The target is a helix-turn-helix domain-containing protein from Gammaproteobacteria.

Target sequence: MSNQESYLRLLSESGLTQAQSAELITAVTQRPCSVRTVRSWLADSTKPSARPCPDWAIAALTKGITELSNT

Starting antibody Fv, numbered sequentially along each chain: VH: QVQLQQSGAELVRPGTSVKMSCKAAGYTSTNQFIGWIKQRPGHGLEWIGDIEIEDGYTNYNEKFKVKATLTADTSSVTAYMQLSSLTSEDSAIYYCTRSRLGMPTYWGQGTLVTVSA VL: DIVMTQSPSSLAMSVGQKVTLSCKSSQSLLTEVLNLNWLAWYQQKPGQSPKMLVYFASKRASGVPDRFIGSGSGTDFTLTISSVQAEDLADYFCQQFFSFPRTFGAGTKLELK

Predicted structure:
């Protein structure tokens, strides 16, 4: 499963929007992550704005979803 | 359980440096930030900065950027803070913290630093 | 820097009384996208490290008694202790983690009397 597919699955399963996922990644990594960056990771690979979704983004989003759910 | 074990109390002279440690027991993950907080009687709590253990990424309070240097050793899961050019204003208890979503959730026992001529 | 203002600075209460502590921030701590307020409350008993009581303004940390109730949004936040116990004698701090640098309020000292 590609990182793009993994990211989309995380959004679908968590109910988060792309904007919400960007804010959560920012909180986890303590580094800026804009919704524009998320959209670039999820863009069709044929578009000039497309960027590969990095492994660290999957790890950060997964951790954020887990920590948001925990007491 | 999450335990943060800090190094022991330090009695040091003005103008010297001190380096203290904070070991995060038995836990490894990405994006694990260890924060540092200064407490002096009558001055409350001041956030110094934090460091991500795996890659050494740091955030500093500008007030402390010259005074404090944060480092980490990934293999021992230990964060370090060095305070330079010590003065009596640096006499305090220094806590390390482990954060969740950027908030200090777990606190170490504190390291007392006393700067005395 | 976001300034965190706590009131009162100290408070003396009898066991069983309701206590309300105020924390105000110099700017909003609400991310509307997530609908979260980036505010935590800590308790520090004499000679001990701080302990988190409440995070995201209103969520109780694990193991924290039900009598500790966080509320508020934006710039105005409240920690309520519905029925004070003897073991609640401590300093109470709010802290914002909305932006860098992280900042704390000056604290409220709760005394029994």
């Amino acid at each position: 499963m590609s990182n793009q597919e993994s990211y989309l699955r995380l959004l679908s399963e968590s109910g988060l929007t792309q904007a919400q996922s960007a804010e959560l990644i920012t909180a986890v990594t303590q580094r800026p992550c804009s919704v524009r960056t998320v959209r670039s990771w999820l863009a069709d690979s044929t578009k000039p704005s497309a960027r590969p979704c990095p492994d660290w983004a999957i790890a950060a989003l997964t951790k954020g979803i887990t920590e948001l759910s925990n007491t | 359980q999450v335990q943060l074990q800090q190094s022991g109390a330090e009695l040091v002279r003005p103008g010297t440096s001190v380096k203290m440690s904070c070991k995060a027991a038995g836990y490894t993950s990405t994006n694990q930030f260890i924060g540092w907080i200064k407490q002096r009687p009558g001055h409350g709590l001041e956030w110094i900065g934090d460091i991500e253990i795996e890659d050494g990424y740091t955030n500093y309070n500008e007030k402390f950027k010259v005074k404090a240097t944060l480092t980490a050793d990934t293999s021992s899961v230990t964060a370090y803070m060095q305070l330079s050019s010590l003065t009596s204003e640096d006499s305090a208890i220094y806590y390390c913290t482990r954060s969740r979503l950027g908030m200090p959730t777990y606190w170490g026992q504190g390291t007392l630093v006393t700067v005395s001529a | 820097d976001i300034v965190m203002t706590q009131s009162p600075s100290s408070l003396a209460m009898s066991v069983g009384q309701k206590v309300t502590l105020s924390c105000k921030s110099s700017q909003s701590l609400l991310t509307e996208v997530l609908n979260l307020n980036w505010l935590a409350w800590y308790q520090q008993k004499p000679g001990q490290s701080p302990k988190m009581l409440v995070y995201f303004a209103s969520k109780r940390a694990s193991g924290v008694p039900d009598r500790f109730i966080g509320s508020g949004s934006g710039t105005d936040f409240t920690l309520t202790i519905s029925s004070v116990q003897a073991e609640d004698l401590a300093d109470y701090f709010c802290q914002q983690f909305f932006s860098f640098p992280r900042t704390f309020g000056a604290g409220t000292k709760l005394e029994l009397k």

All structures and binding effects described here come from computer prediction, not from experiment.

## Variant 1

Problem: VH N31 in CDR-H1 lies against target V28 and T29, and its backbone hydrogen-bonds to K63. VH Y57 in CDR-H2 rests on target R31. What does VH N31W/Y57D do?

Solution: Predicted affinity increases, and this becomes the running best. VH W31 spreads over target V28, T29, W56, A59, A60 and K63, while VH D57 forms a salt bridge with R31. Hydrogen bonds to target K63 and Q30 are lost. Covering a largely nonpolar patch probably compensates, though either change could contribute.

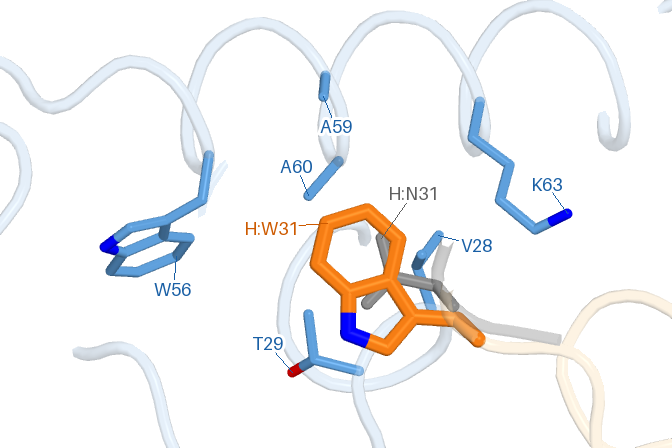
VH N31W, with the old side chain gray, the new one orange, and target V28, T29, W56, A59, A60 and K63 blue. Here and below, any dashes link polar atoms that lie close in one sampled model; the text goes by what most predictions agree on, which may be fewer bonds.

## Variant 2

Problem: VH W31 covers that patch, and nearby VH F33 contacts target T29 and Q30. How does VH W31Q/F33S compare?

Solution: It is a poorer predicted binder. Neither new residue keeps a steady contact, and the antibody shifts, gaining bonds to target K63 and E23 but losing contacts with Q30 and L24. The rings may have held CDR-H1 in place.

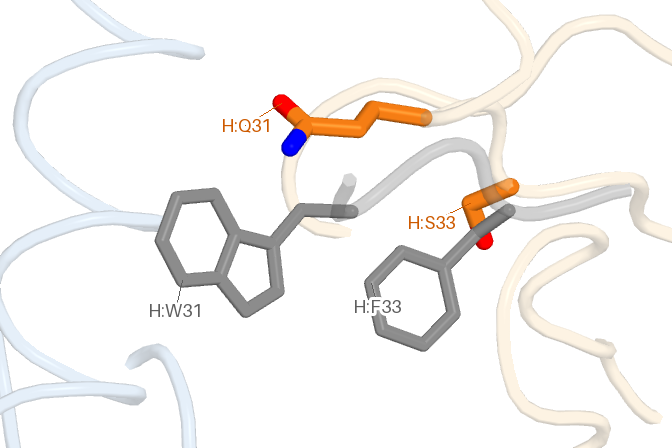
VH W31Q/F33S, with the old binder superimposed on the new pose.

## Variant 3

Problem: Framework residue VL Y55 rests on target T71 and hydrogen-bonds to its backbone. VL R102 in CDR-L3 only grazes target Q30. What follows from VL Y55F/R102V?

Solution: The calculation strongly disfavors it and finds no reliable binding arrangement. Phenylalanine lacks the hydrogen-bonding hydroxyl, and valine removes a charge, but such modest contacts do not explain so large an effect.

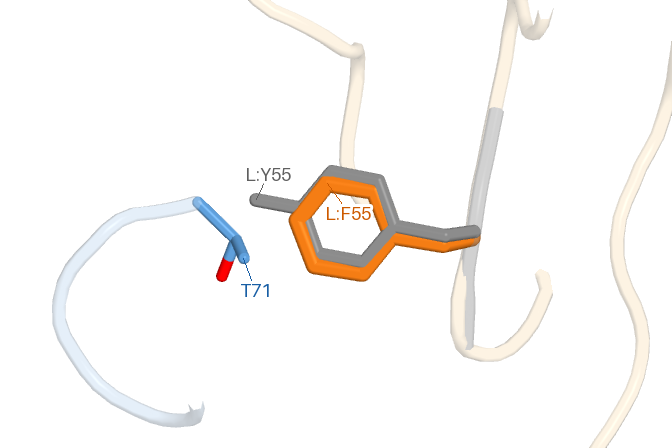
VL Y55F beside target T71, overlaid on the earlier design's pose.

## Variant 4

Problem: VH D57 pairs with target R31, and VL F56 in CDR-L2 leans on target L68. What is the effect of VH D57A with VL F56N?

Solution: Predicted affinity decreases. VH A57 hardly reaches target R31, and VL N56 has no lasting contact. Losing the charge pair, the nonpolar packing or both could be responsible.

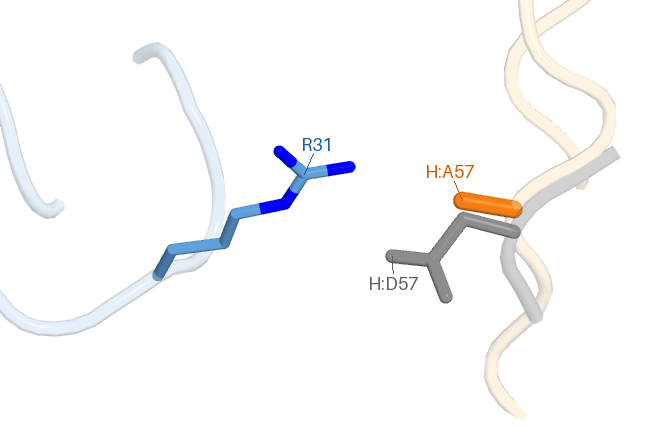
VH D57A beside target R31.

## Variant 5

Problem: VH L101 in CDR-H3 sits among target L24, A27, V28, E67 and L68, with a backbone hydrogen bond to E67. VH F33 contacts target T29 and Q30. How does VH F33N/L101I fare?

Solution: It is predicted to bind much worse, and its placement becomes uncertain. Isoleucine branches closer to the backbone than leucine and may fit this site poorly, although the lost ring could matter as much.

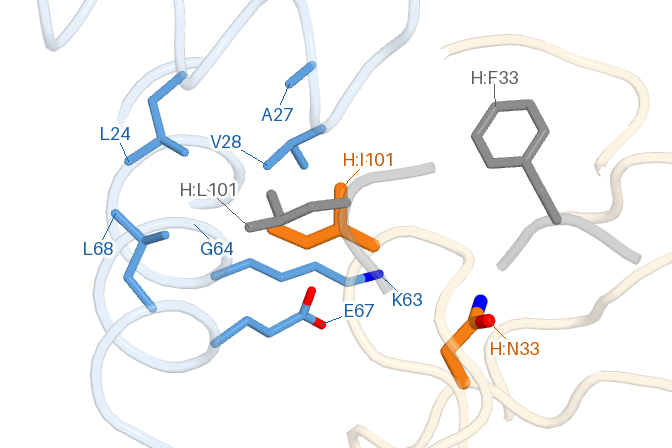
VH F33N/L101I with target L24, A27, V28, K63, G64, E67 and L68.

## Variant 6

Problem: Return to VH D57, paired with target R31, and VL F56, against target L68. What happens with VH D57M and VL F56Y?

Solution: The pair is predicted to destabilize the complex greatly, leaving no dependable model of the interface. Methionine offers arginine neither a charge nor a ring, and tyrosine may bring a hydroxyl into a nonpolar contact.

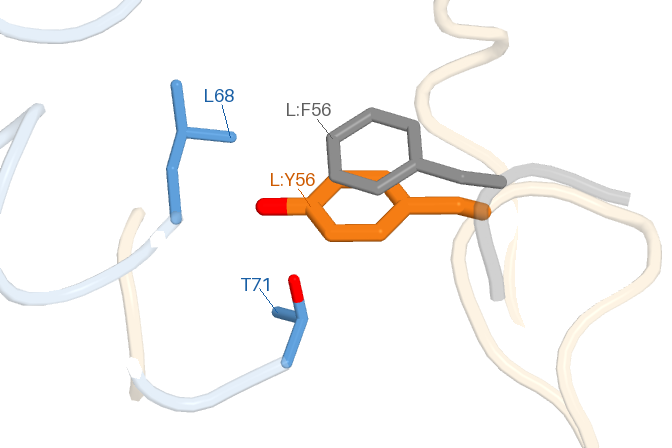
VL F56Y near target L68 and T71.

## Variant 7

Problem: VL V33 in CDR-L1 touches target A19, Q20 and E23, and its backbone hydrogen-bonds to Q20. VH L101 lies between the target helices bearing L24 and L68. What do VH L101Y and VL V33H do?

Solution: Predicted affinity falls sharply, and the antibody cannot be placed with confidence. Both changes put rings where smaller side chains sat against helices, so crowding is plausible.

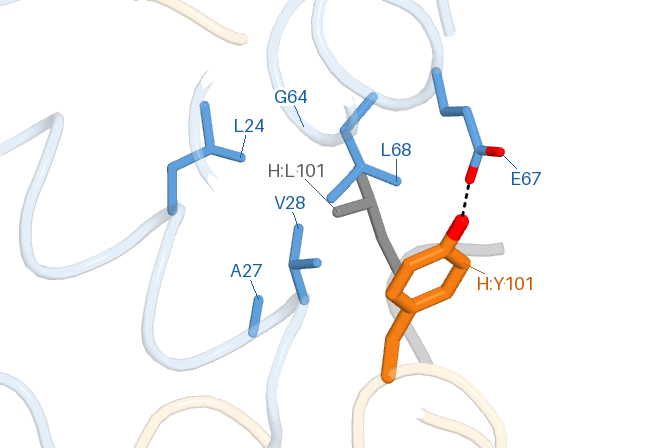
VH L101Y with target L24, A27, V28, G64, E67 and L68.

## Variant 8

Problem: VH W31 spans the patch around target W56, while VL F100 in CDR-L3 just brushes target Q30. How does VH W31N with VL F100Y compare?

Solution: This is a far poorer predicted binder, with no trustworthy docking arrangement. Asparagine cannot cover the surface that tryptophan does. Yet the starting design bound the target in its model with VH N31, so the added hydroxyl or the presence of VH D57 may also matter.

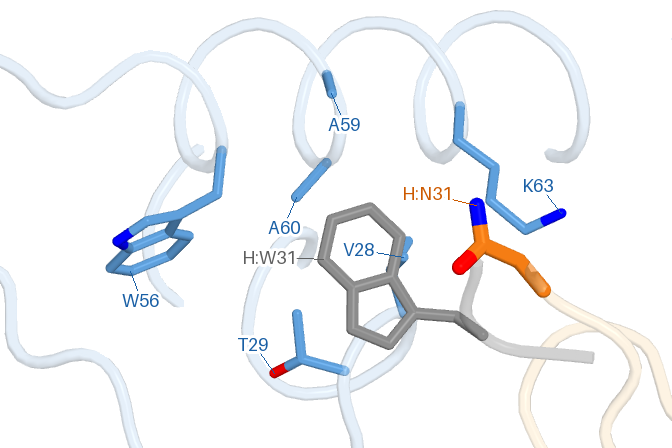
VH W31N, overlaid on the earlier pose, with target V28, T29, W56, A59, A60 and K63.

## Variant 9

Problem: VH W31 and VH L101 both touch target V28 within their broad contacts. What results from VH W31H/L101V?

Solution: It is heavily disfavored by the calculation, and no clear interface emerges. Histidine is smaller and more polar than tryptophan, and valine is shorter than leucine, so both nonpolar sites are probably underfilled.

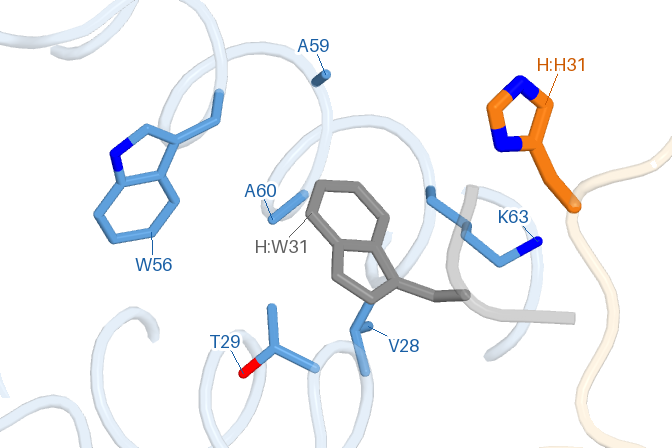
VH W31H, overlaid on the earlier pose, with target V28, T29, W56, A59, A60 and K63.

## Variant 10

Problem: VH F33 lies on target T29 and Q30, and VH L101 contacts target leucines and E67. What about VH F33Y/L101E?

Solution: Predicted binding is much worse, and the antibody's position is unresolved. Glutamate would bring a negative charge among nonpolar residues and beside target E67, a likely penalty. The tyrosine's effect cannot be separated.

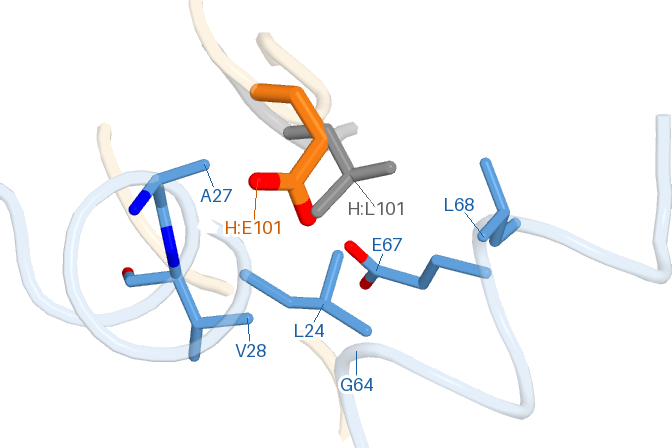
VH L101E, overlaid on the earlier pose, with target L24, A27, V28, G64, E67 and L68.

## Variant 11

Problem: VH D50 in CDR-H2 makes only marginal contact with target Q30, while VH L101 nestles by target L24 and L68. How does VH D50E/L101D fare?

Solution: Predicted affinity drops steeply, again without a convincing interface. Aspartate probably suffers the same mismatch as glutamate at VH 101, and lengthening VH D50 may add strain.

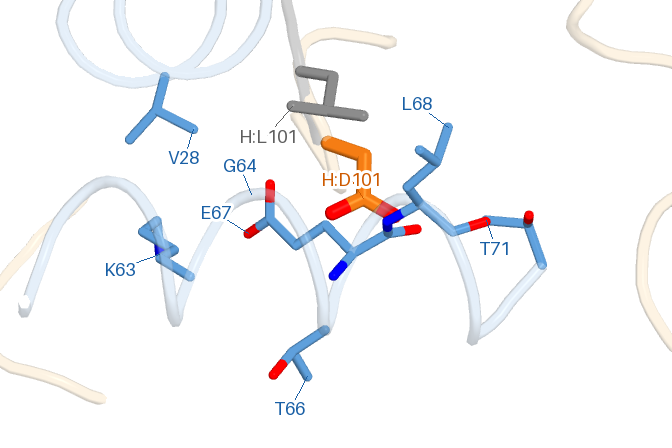
VH L101D, overlaid on the earlier pose, with target V28, K63, G64, T66, E67, L68 and T71.

## Variant 12

Problem: In CDR-L1, VL T31 touches target E23, and VL V33 lies along target A19, Q20 and E23. What does VL T31S/V33N do?

Solution: It is predicted to stabilize the complex and becomes the running best. Both new side chains hydrogen-bond to target E23, as do the backbones of VL N33 and L34. VL L34 also reaches target L24, while VH R100 loses a hydrogen bond to target E67. Small hydrogen-bond donors seem to suit the glutamate, though neither change is tested alone.

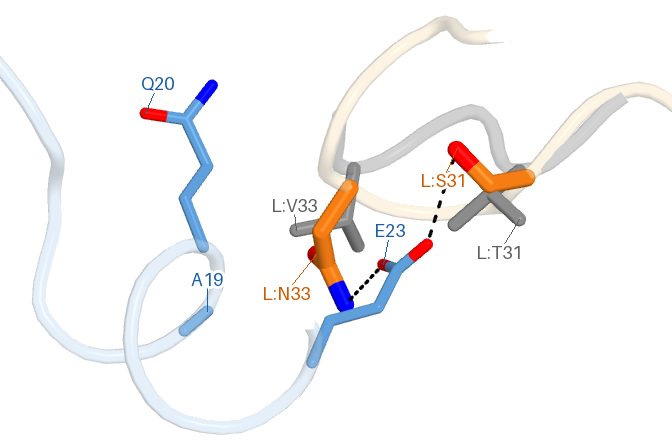
VL T31S/V33N with target A19, Q20 and E23.

## Variant 13

Problem: VH L101 now contacts target L24, E67 and L68, and VL Y55 hydrogen-bonds to the backbone of target T71. What is the effect of VH L101W with VL Y55W?

Solution: The variant is predicted to bind far worse. VH W101 touches target A27, V28, E67 and L68, but loses L24 and trades the backbone bond to E67 for a side-chain one. VL W55 stays on target T71 without the hydrogen bond. The larger rings apparently make contact without fitting as well.

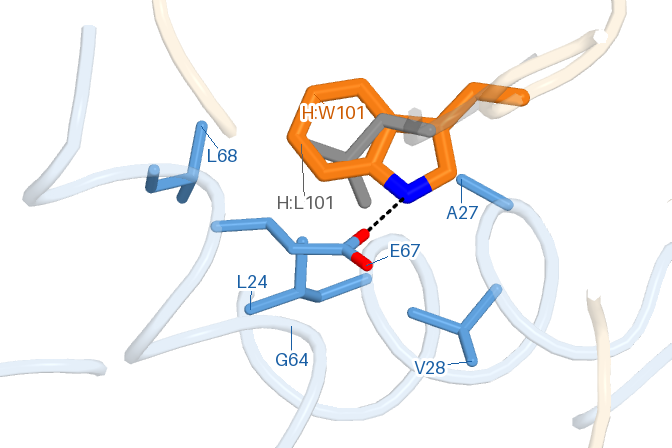
VH L101W with target L24, A27, V28, G64, E67 and L68.

## Variant 14

Problem: VH D57 forms its salt bridge with target R31, and VL F97 in CDR-L3 has no steady target contact. What follows from VH D57Y with VL F97A?

Solution: The calculation favors it, making it the running best. The restored VH Y57 rests on target R31 and hydrogen-bonds to the backbone of Q30. VH E52 now pairs with target R31, and VH D50 and S29 bond to target Q30 and K63 respectively. CDR-L1 loses its backbone bonds to target E23 and its contact with L24.

Tyrosine may suit this site because other acids can supply the charge, which suggests that tryptophan drove the gain in variant 1. VL A97 remains out of contact but could act indirectly.

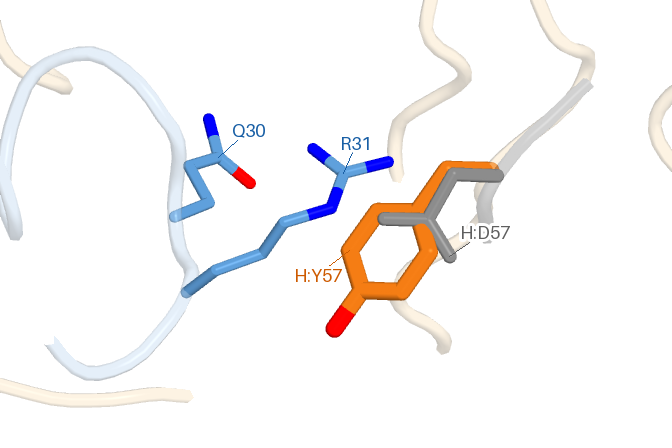
VH D57Y with target Q30 and R31.

## Variant 15

Problem: VH Y57 engages target Q30 and R31, and VL F100 also lies against Q30. How does VH Y57K with VL F100E compare?

Solution: Predicted affinity decreases greatly. VH K57 keeps tyrosine's contacts but places a positive charge by target R31, probably causing repulsion. VL E100 scarcely meets target Q30. The VH D50 bond to Q30 and the VL Y55 contact with target T71 also disappear.

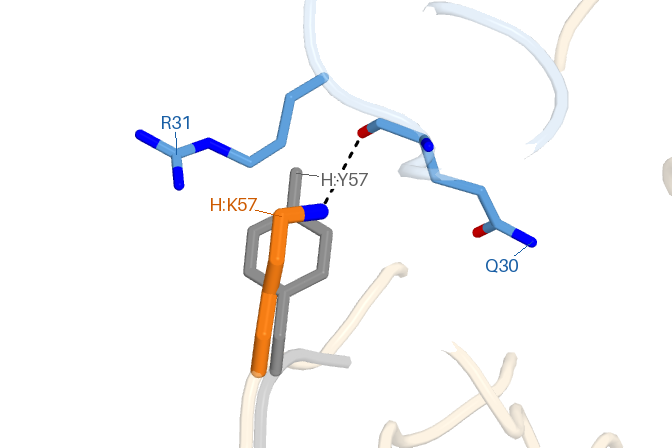
VH Y57K with target Q30 and R31.

## What the predictions favor

Variant 14 is the best overall and a far better predicted binder than the start. It carries VH N31W and VL T31S/V33N/F97A, with a confidently modelled interface.

Final sequence: VH: QVQLQQSGAELVRPGTSVKMSCKAAGYTSTWQFIGWIKQRPGHGLEWIGDIEIEDGYTNYNEKFKVKATLTADTSSVTAYMQLSSLTSEDSAIYYCTRSRLGMPTYWGQGTLVTVSA VL: DIVMTQSPSSLAMSVGQKVTLSCKSSQSLLSENLNLNWLAWYQQKPGQSPKMLVYFASKRASGVPDRFIGSGSGTDFTLTISSVQAEDLADYFCQQAFSFPRTFGAGTKLELK

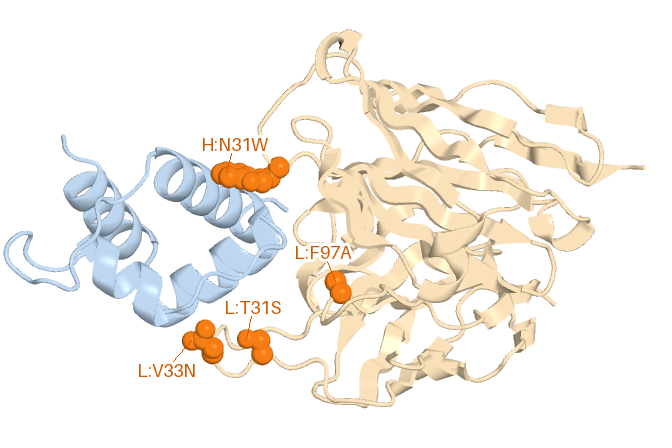
The final complex, with the target pale blue, the binder pale orange and side chains differing from the start as orange spheres.

The predictions favor tryptophan at VH 31 over the target's V28, W56 and A60 patch, and leucine at VH 101 between target L24 and L68. Around target Q30 and R31, they favor VH F33, VH Y57 and VL F100, supported by acidic VH D50, E52 and D55. Target E23 appears to suit small hydrogen-bond donors at VL 31 and 33, while VL Y55 and F56 cover target T71 and L68.

They disfavor smaller residues at VH 31, any tested replacement of VH L101, and alanine, methionine or lysine at VH 57. Because every variant combines two changes, these preferences for individual positions remain inferences.